# Shaping a minibinder for ribosomal protein bS20c

The target is the small ribosomal subunit protein bS20c from Galdieria: MTKIKSSLKRIKITQRNKVANRLYMSTLKTAIKKCLSAIRRLNIENISNIEPNINIAYSKIDKAVKRKVIHKNNGARKKQRIIRIFNKKKQDLLSSN

The starting design is a 63-residue minibinder: QSEREIDEEIFLLYVEVRLDSDDQSGDGISPAAIEAMIRPLRSFDSPAAARLIRRLEEALRQQ

Modelled complex:
């Protein structure tokens, strides 16, 4: 194997990994943004509808952690913040009525 | 007040995800966008906000 062929293979692998990591992060960002928008729009009548959005956000966080795009501690912190936000919103809704 | 706490938590998560996305893409965050994120964070008075401000300032230095 020549140095030229090894360099081209490494360049192609690096480009593919960059694209994959960007996709994992873009998907995670979209899922979190969608989950947070859904939390903002909650009311007493639709509060049970949030579970799928939270589950999707958690799944994307887990995938990003598994692929080592973010560290497991980073992922845990994001999950904790999402549920904290939801619990605060839920508490507000129950107390304002 | 409770709505303010919810908005602050949402903003903290938004900024963190934005920074993590930039770490992966390397596209950078414009100085104007960095300042727009730092300004509200200064009023939050929390360790999480302070950490994100430091990350945003480091991103600015790498411009």
């Amino acid at each position: 194997m020549t140095k030229i062929k090894s360099s081209l293979k490494r360049i192609k692998i690096t480009q593919r990994n960059k694209v994959a990591n960007r996709l994992y992060m873009s998907t995670l960002k979209t899922a979190i943004k969608k989950c947070l928008s859904a939390i903002r729009r909650l009311n007493i009548e639709n509060i049970s509808n949030i579970e799928p959005n939270i589950n999707i956000a958690y799944s994307k966080i887990d995938k990003a952690v598994k692929r080592k795009v973010i560290h497991k501690n980073n992922g845990a912190r994001k999950k904790q913040r999402i549920i904290r936000i939801f619990n605060k919103k839920k508490q507000d809704l129950l107390s304002s009525n | 007040q409770s709505e303010r706490e919810i908005d602050e938590e949402i903003f903290l998560l938004y900024v963190e995800v934005r920074l993590d996305s930039d770490d992966q893409s390397g596209d950078g965050i414009s100085p104007a966008a960095i300042e727009a994120m730092i300004r509200p964070l200064r009023s939050f008075d929390s360790p999480a906000a302070a950490r994100l401000i430091r990350r945003l300032e480091e991103a600015l230095r790498q411009q």

The site is mostly helical and rich in positive charge. The target's Arg40, Arg77, Lys78, Arg81, Arg84 and Lys88 surround a hydrophobic patch that includes Ile32, Leu36 and Ile85. The binder lays its first helix along this surface, packing with Ile6, Ile10, Leu13 and Val17 and forming salt bridges through Asp7, Glu9, Glu16 and Asp20.

Every structure and binding effect here comes from computation, not measurement. Each variant is built on and compared with the baseline, the best design so far.

## 1. E9V+D27L

With E9V+D27L, the design is far less likely to bind, by the model. In the baseline, binder Glu9 pairs with target Arg81, Arg84 and Lys88, while Asp27, in a binder loop, pairs with target Arg22. Hydrophobic replacements cannot make these salt bridges, and no reliable pose emerges. Lost charge pairing is a likely cause, though the two changes cannot be separated.

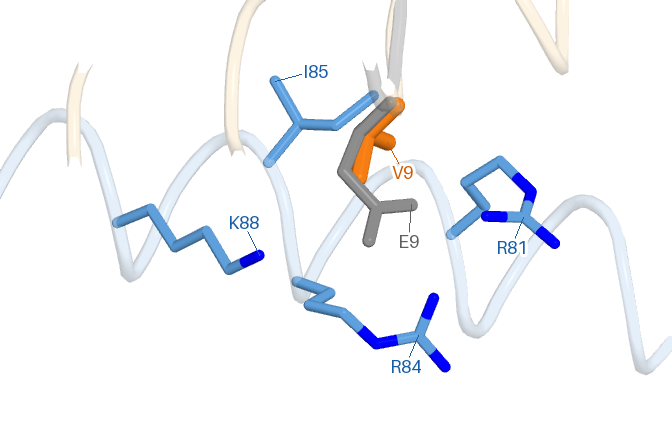
E9V is laid onto the baseline pose near target Arg81, Arg84 and Lys88, with the old side chain gray, the new one orange and target residues blue. Dashes in these pictures mark polar contacts in a single prediction; the text goes by what most predictions agree on, which may be fewer bonds.

## 2. I10W+E16L

I10W+E16L is predicted to be very harmful. Binder Ile10 normally nestles against target Leu36, Arg40 and Ile85, and binder Glu16 bridges to target Arg77 and Lys78. The variant cannot be placed with confidence. Tryptophan may be too bulky, leucine may leave positive charges without a partner, or both.

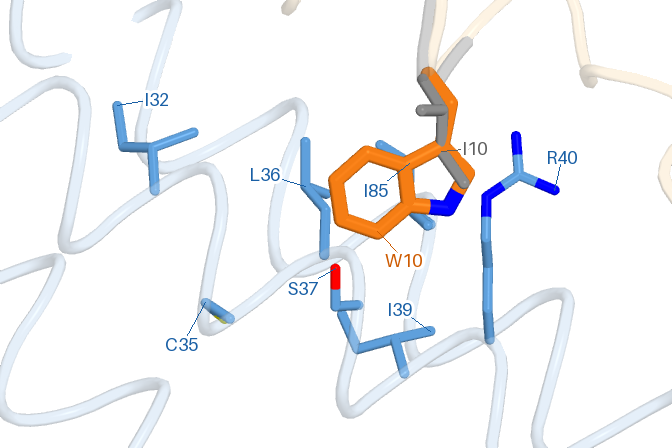
I10W is overlaid on the baseline pose among target Leu36, Ile39, Arg40 and Ile85.

## 3. I10T+Q24M

The modelled interface deteriorates with I10T+Q24M. The binder's small, polar Thr10 only grazes target Leu36 and Ile85. Its Met24 lies against target Asn21, Met25 and Val69, but lacks glutamine's hydrogen bonds to Asn21 and the Val69 backbone. Binder Ser2 and Ile6 also lose their contacts, so both ends of the helix appear less well held.

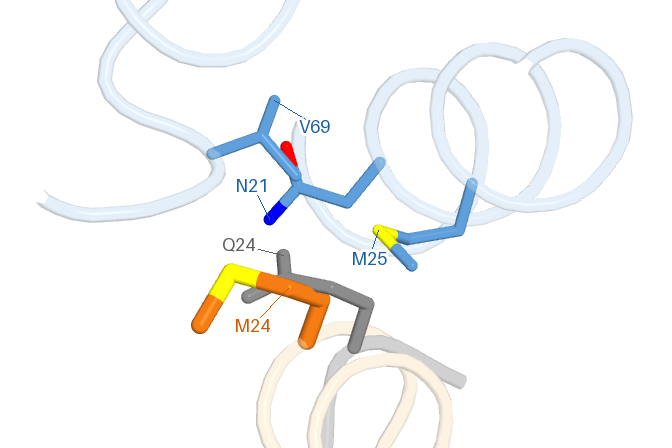
Q24M is shown with target Asn21, Met25 and Val69.

## 4. E16Y

E16Y alone makes binding far less likely, by the model. Tyrosine cannot replace the salt bridges from binder Glu16 to target Arg77 and Lys78, and the complex has no dependable arrangement. The position evidently matters, whether because it needs the charge or cannot fit a ring.

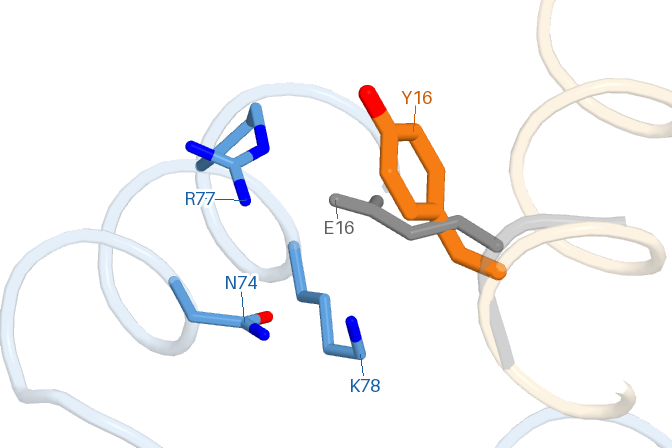
E16Y is superimposed on the baseline pose beside target Asn74, Arg77 and Lys78.

## 5. E16Q+R18W

With E16Q+R18W, the modelled interface deteriorates sharply. Binder Gln16 trades the glutamate's salt bridges for a hydrogen bond to target Arg81. Binder Trp18 rests against target Lys29, where arginine had put like charges together. Since glutamine is close to glutamate in shape, the result suggests that charge matters at position 16, although the tryptophan may share the blame.

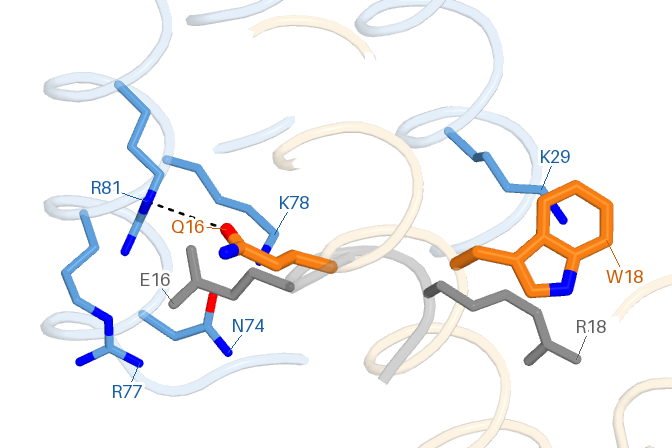
E16Q+R18W appears with target Lys29, Arg77, Lys78 and Arg81.

## 6. L13I

L13I is predicted to be harmless, but no improvement. Binder Leu13 touches target Ile32, Leu36, Lys78 and Arg81, whereas isoleucine keeps only Leu36 and Arg81. Binder Tyr14 now meets target Lys33 and Leu36, which may compensate, and target Lys88 switches from binder Glu9 to Glu5. The baseline keeps leucine.

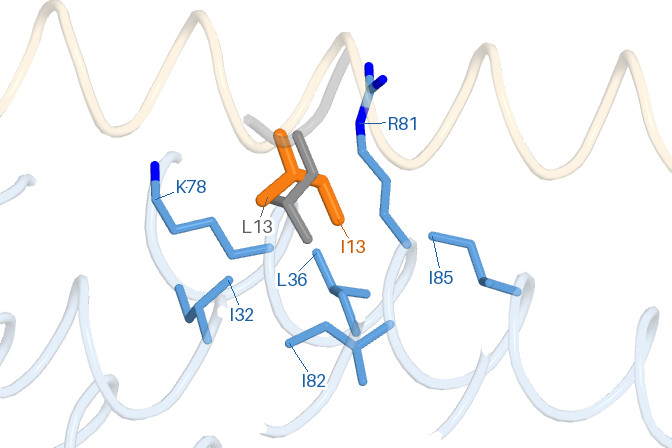
L13I is shown among target Ile32, Leu36, Lys78 and Arg81.

## 7. L12M

L12M leaves the modelled interface about as good as before. Binder Leu12 leans on target Arg81, which methionine hardly reaches. Among other small shifts, binder Glu16 loses its bridge to target Lys78 while keeping Arg77, a hint that the Lys78 pairing is dispensable. The change is not kept.

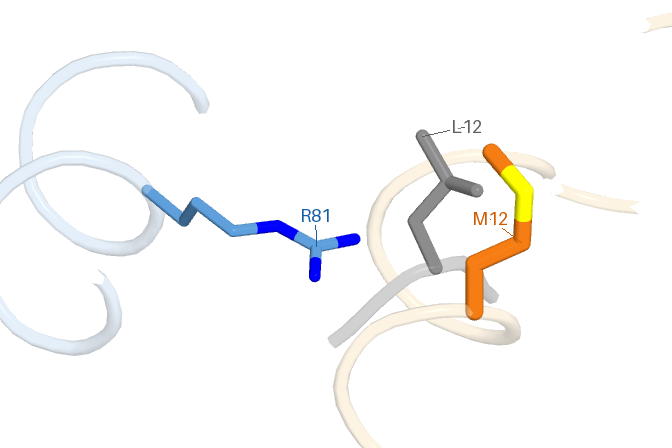
L12M is drawn beside target Arg81.

## 8. I6V+V17F

I6V+V17F is predicted to be strongly harmful. Binder Val6 preserves isoleucine's contacts with target Lys88 and Lys89. Binder Phe17 keeps valine's contacts with target Lys29 and Lys78 and adds Met25, Leu28 and Ile32, while binder Ser25 leaves target Arg22. These contacts do not explain so large a loss. The ring may crowd the interface, but its effect is not isolated.

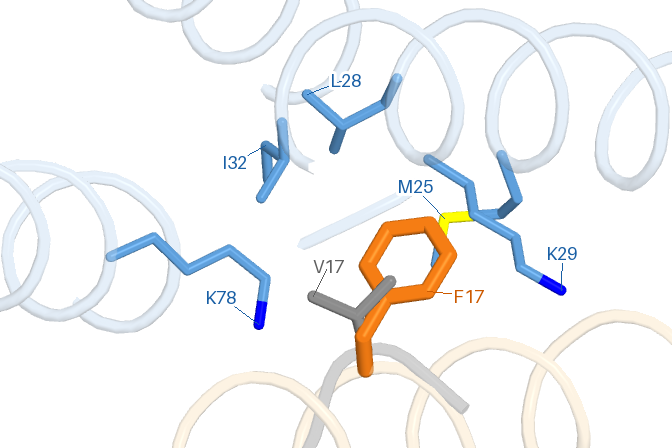
V17F is shown among target Met25, Leu28, Lys29, Ile32 and Lys78.

## 9. I10M

The modelled interface improves with I10M. Binder Met10 retains isoleucine's packing against target Leu36, Arg40 and Ile85 and also reaches Ile39. Target Lys88 again passes from binder Glu9 to Glu5. A long, flexible, nonpolar side chain probably fills this patch better, without the rigid bulk of tryptophan. This variant becomes the baseline.

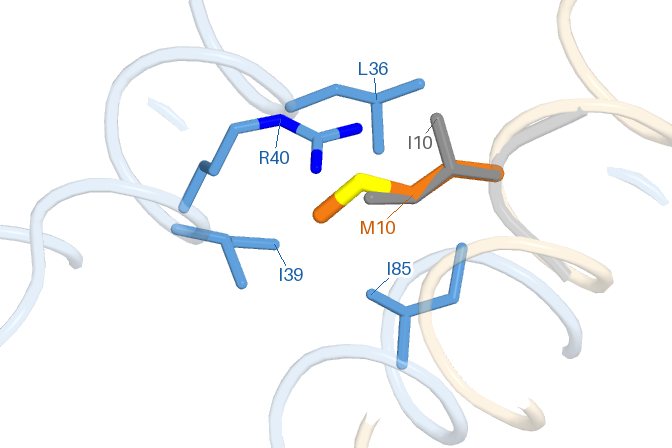
I10M appears with target Leu36, Ile39, Arg40 and Ile85.

## 10. V17A

By the model, V17A is far less likely to bind than the new baseline. Binder Val17 sits against target Lys29, and trimming it to alanine leaves no convincing pose. A lysine has a hydrocarbon stem beneath its charged tip, and alanine is probably too short to pack against it.

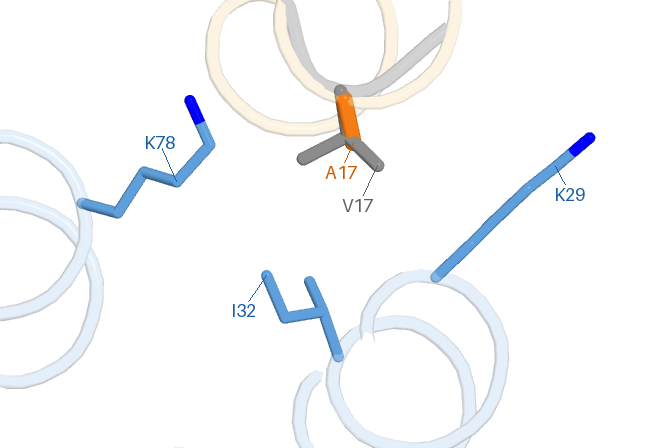
V17A is laid onto the baseline pose near target Lys29, Ile32 and Lys78.

## 11. A48K

A48K, in the binder's third helix, is predicted to be harmful. Alanine only brushes target Arg81, whereas lysine brings positive charge close to both Arg81 and Arg84. Binder Glu9 loses its bridges to those arginines, and binder Leu12 loses its contact with Arg81. Repulsion seems to unsettle the neighboring interactions.

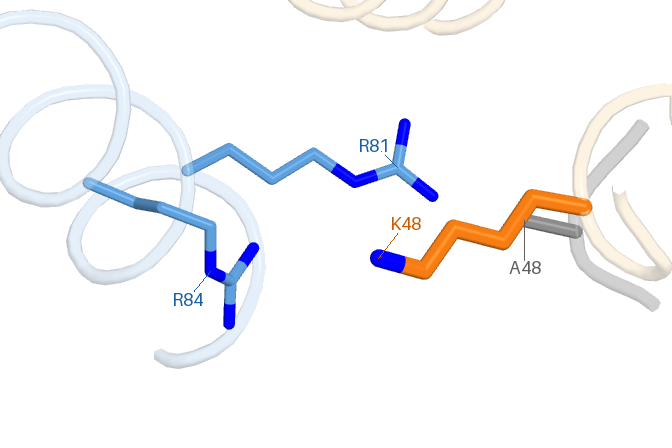
A48K is shown beside target Arg81 and Arg84.

## 12. L12T

With L12T, the design is about as likely to bind, by the model. Threonine gives up most of binder Leu12's contact with target Arg81, as methionine does. That packing therefore appears to contribute little. Leucine stays in the baseline.

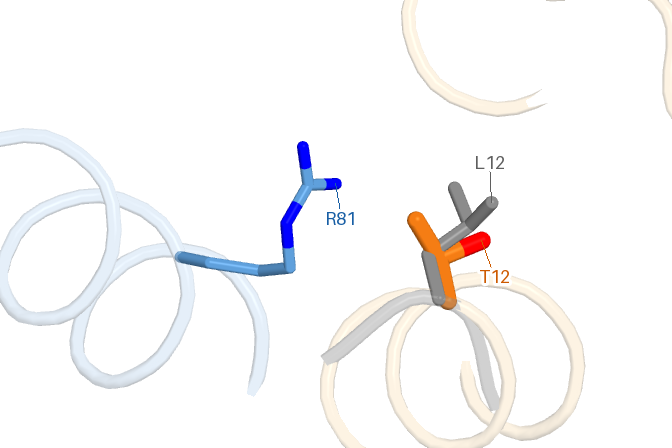
L12T is drawn next to target Arg81.

## 13. Q24S

Q24S is predicted to be harmless. Binder Gln24 hydrogen-bonds to target Asn21 and the Val69 backbone and lies against Met25. Serine contacts only Asn21, through packing and a backbone hydrogen bond. Glutamine's longer reach thus seems optional, but with nothing gained the baseline stands.

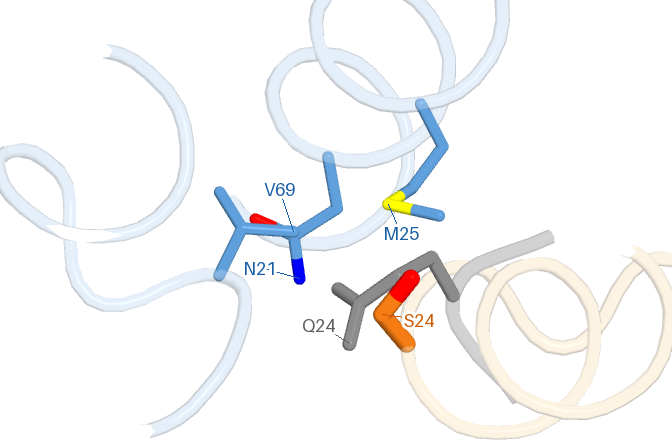
Q24S appears with target Asn21, Met25 and Val69.

## 14. S2W

The modelled interface deteriorates with S2W. At the start of the first helix, binder Ser2 hydrogen-bonds to target Asp92. Tryptophan instead lies against target Gln91 and Asp92, and binder Glu3 ends up near the like-charged Asp92. That repulsion, or a large ring on a polar surface, may account for the loss.

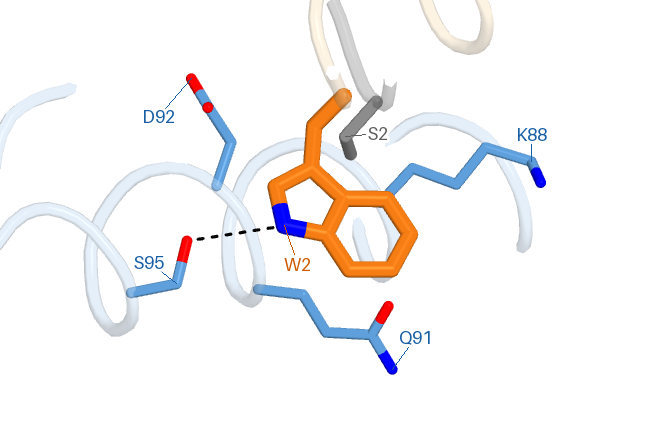
S2W is shown near target Lys88, Gln91, Asp92 and Ser95.

## 15. S2M+V17Q

S2M+V17Q makes binding much less likely, by the model. Methionine removes the binder hydroxyl that bonds to target Asp92, and glutamine puts a polar amide where valine meets target Lys29. No trustworthy pose results. Single changes show that both positions can be sensitive, so either could contribute.

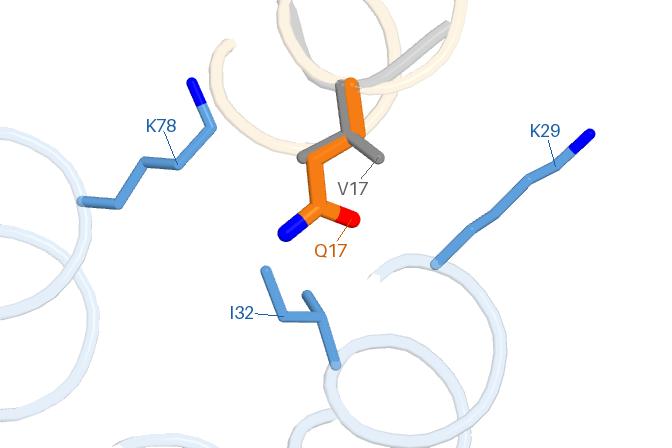
V17Q is overlaid on the baseline pose with target Lys29, Ile32 and Lys78.

## 16. E16L+R51F

E16L+R51F is predicted to be severely harmful. The binder loses Glu16, its partner for target Arg77 and Lys78, and its placement becomes uncertain. Binder Arg51, in the third helix, has no consistent target contact in the baseline. Suspicion falls mainly on position 16, in line with its other variants, though R51F is not tested alone.

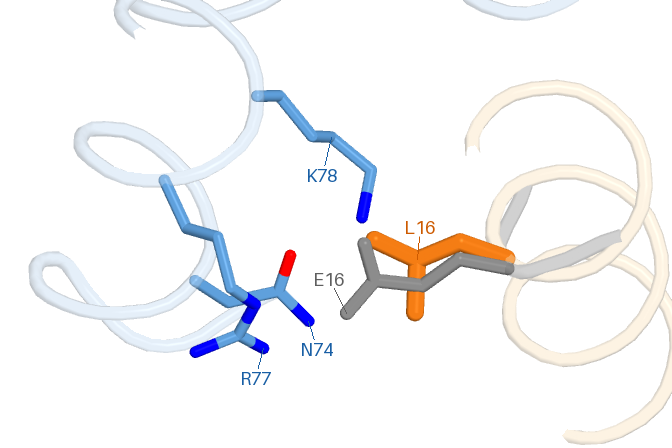
E16L is superimposed on the baseline pose near target Asn74, Arg77 and Lys78.

## 17. D20I+R51M

With D20I+R51M, the modelled interface deteriorates greatly. Binder Asp20 hydrogen-bonds to target Asn74 and forms a salt bridge with Lys78. Isoleucine can do neither, and the model settles on no clear pose. Because binder Arg51 has no regular partner to lose, the missing aspartate is the likelier cause, but this remains an inference.

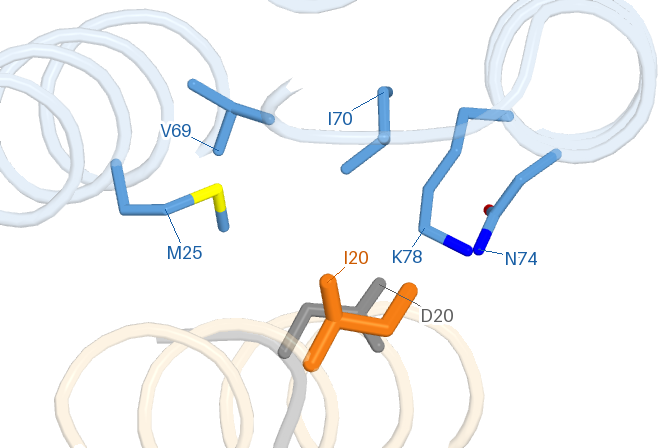
D20I is shown with target Met25, Ile70, Asn74 and Lys78.

## 18. Y14D+A48D

Y14D+A48D is predicted to be helpful. Binder Tyr14 has no lasting contact in the baseline, whereas Asp14 forms a salt bridge with target Lys33. Binder Asp48 turns alanine's glancing contact with target Arg81 into another salt bridge. Binder Arg51 also settles against target Arg77, and binder Glu16 releases target Lys78.

Both new acids complement the basic surface, so neither can take sole credit. The contrast with A48K does fit a preference for negative charge near target Arg81. Both changes join I10M in the baseline.

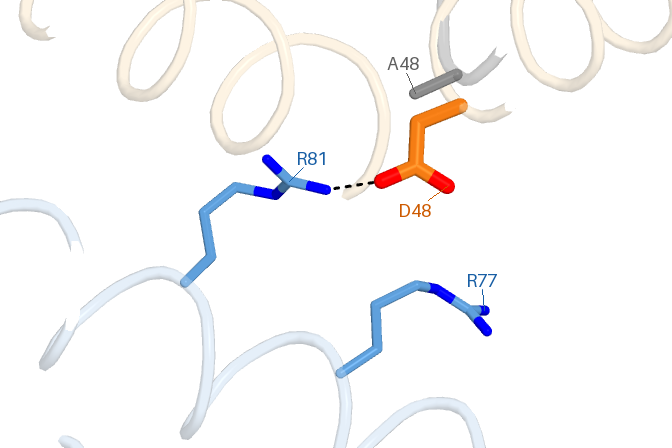
A48D appears beside target Arg77 and Arg81.

## 19. S2T

S2T leaves the likelihood of binding about the same, by the model. Binder Thr2 touches target Asp92 without serine's hydrogen bond, and binder Gln24 loses its bond to target Asn21. Neither bond seems essential, which suggests that S2W suffers more from bulk or repulsion than from the missing bond. Serine is retained.

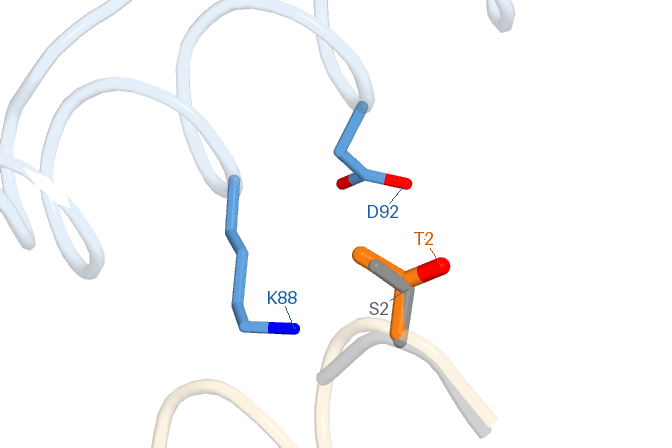
S2T is drawn with target Lys88 and Asp92.

## What the target wants

The best design carries I10M+Y14D+A48D. By the model, it is far more likely to bind than the starting design, and its interface is predicted with confidence.

Its sequence is: QSEREIDEEMFLLDVEVRLDSDDQSGDGISPAAIEAMIRPLRSFDSPDAARLIRRLEEALRQQ

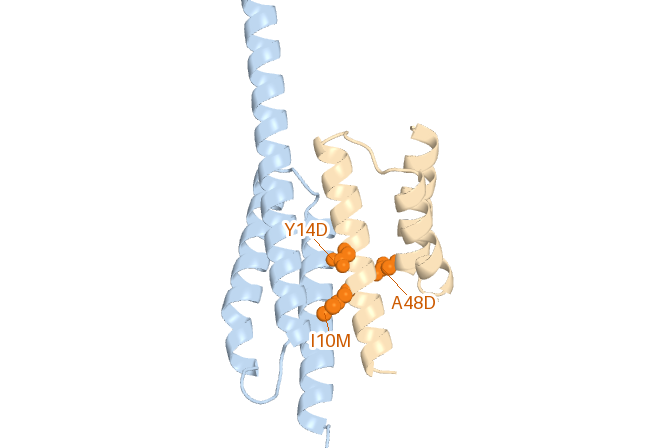
The final complex shows the target in pale blue and the binder in pale orange, with the side chains of I10M+Y14D+A48D as orange spheres.

The predictions favor a helix with a well-fitted hydrophobic stripe bordered by acids. In the stripe, binder position 10 does best with methionine, which reaches target Leu36, Ile39 and Ile85. Position 13 accepts leucine or isoleucine. Position 17 favors valine: alanine appears too small, and variants containing phenylalanine or glutamine also fare poorly.

Around the stripe, the model favors binder Glu16 facing target Arg77. With support from paired changes, it also favors acids at binder positions 9 and 48 for target Arg81, at 20 for target Lys78, and at 14 for target Lys33. Binder positions 2, 12 and 24 tolerate modest substitutions.

The predictions argue against replacing the interface acids with uncharged residues, adding positive charge near target Arg81 and Arg84, and putting large aromatic rings on the binding face. Matching charge and size appears to matter more than simply touching more of the target.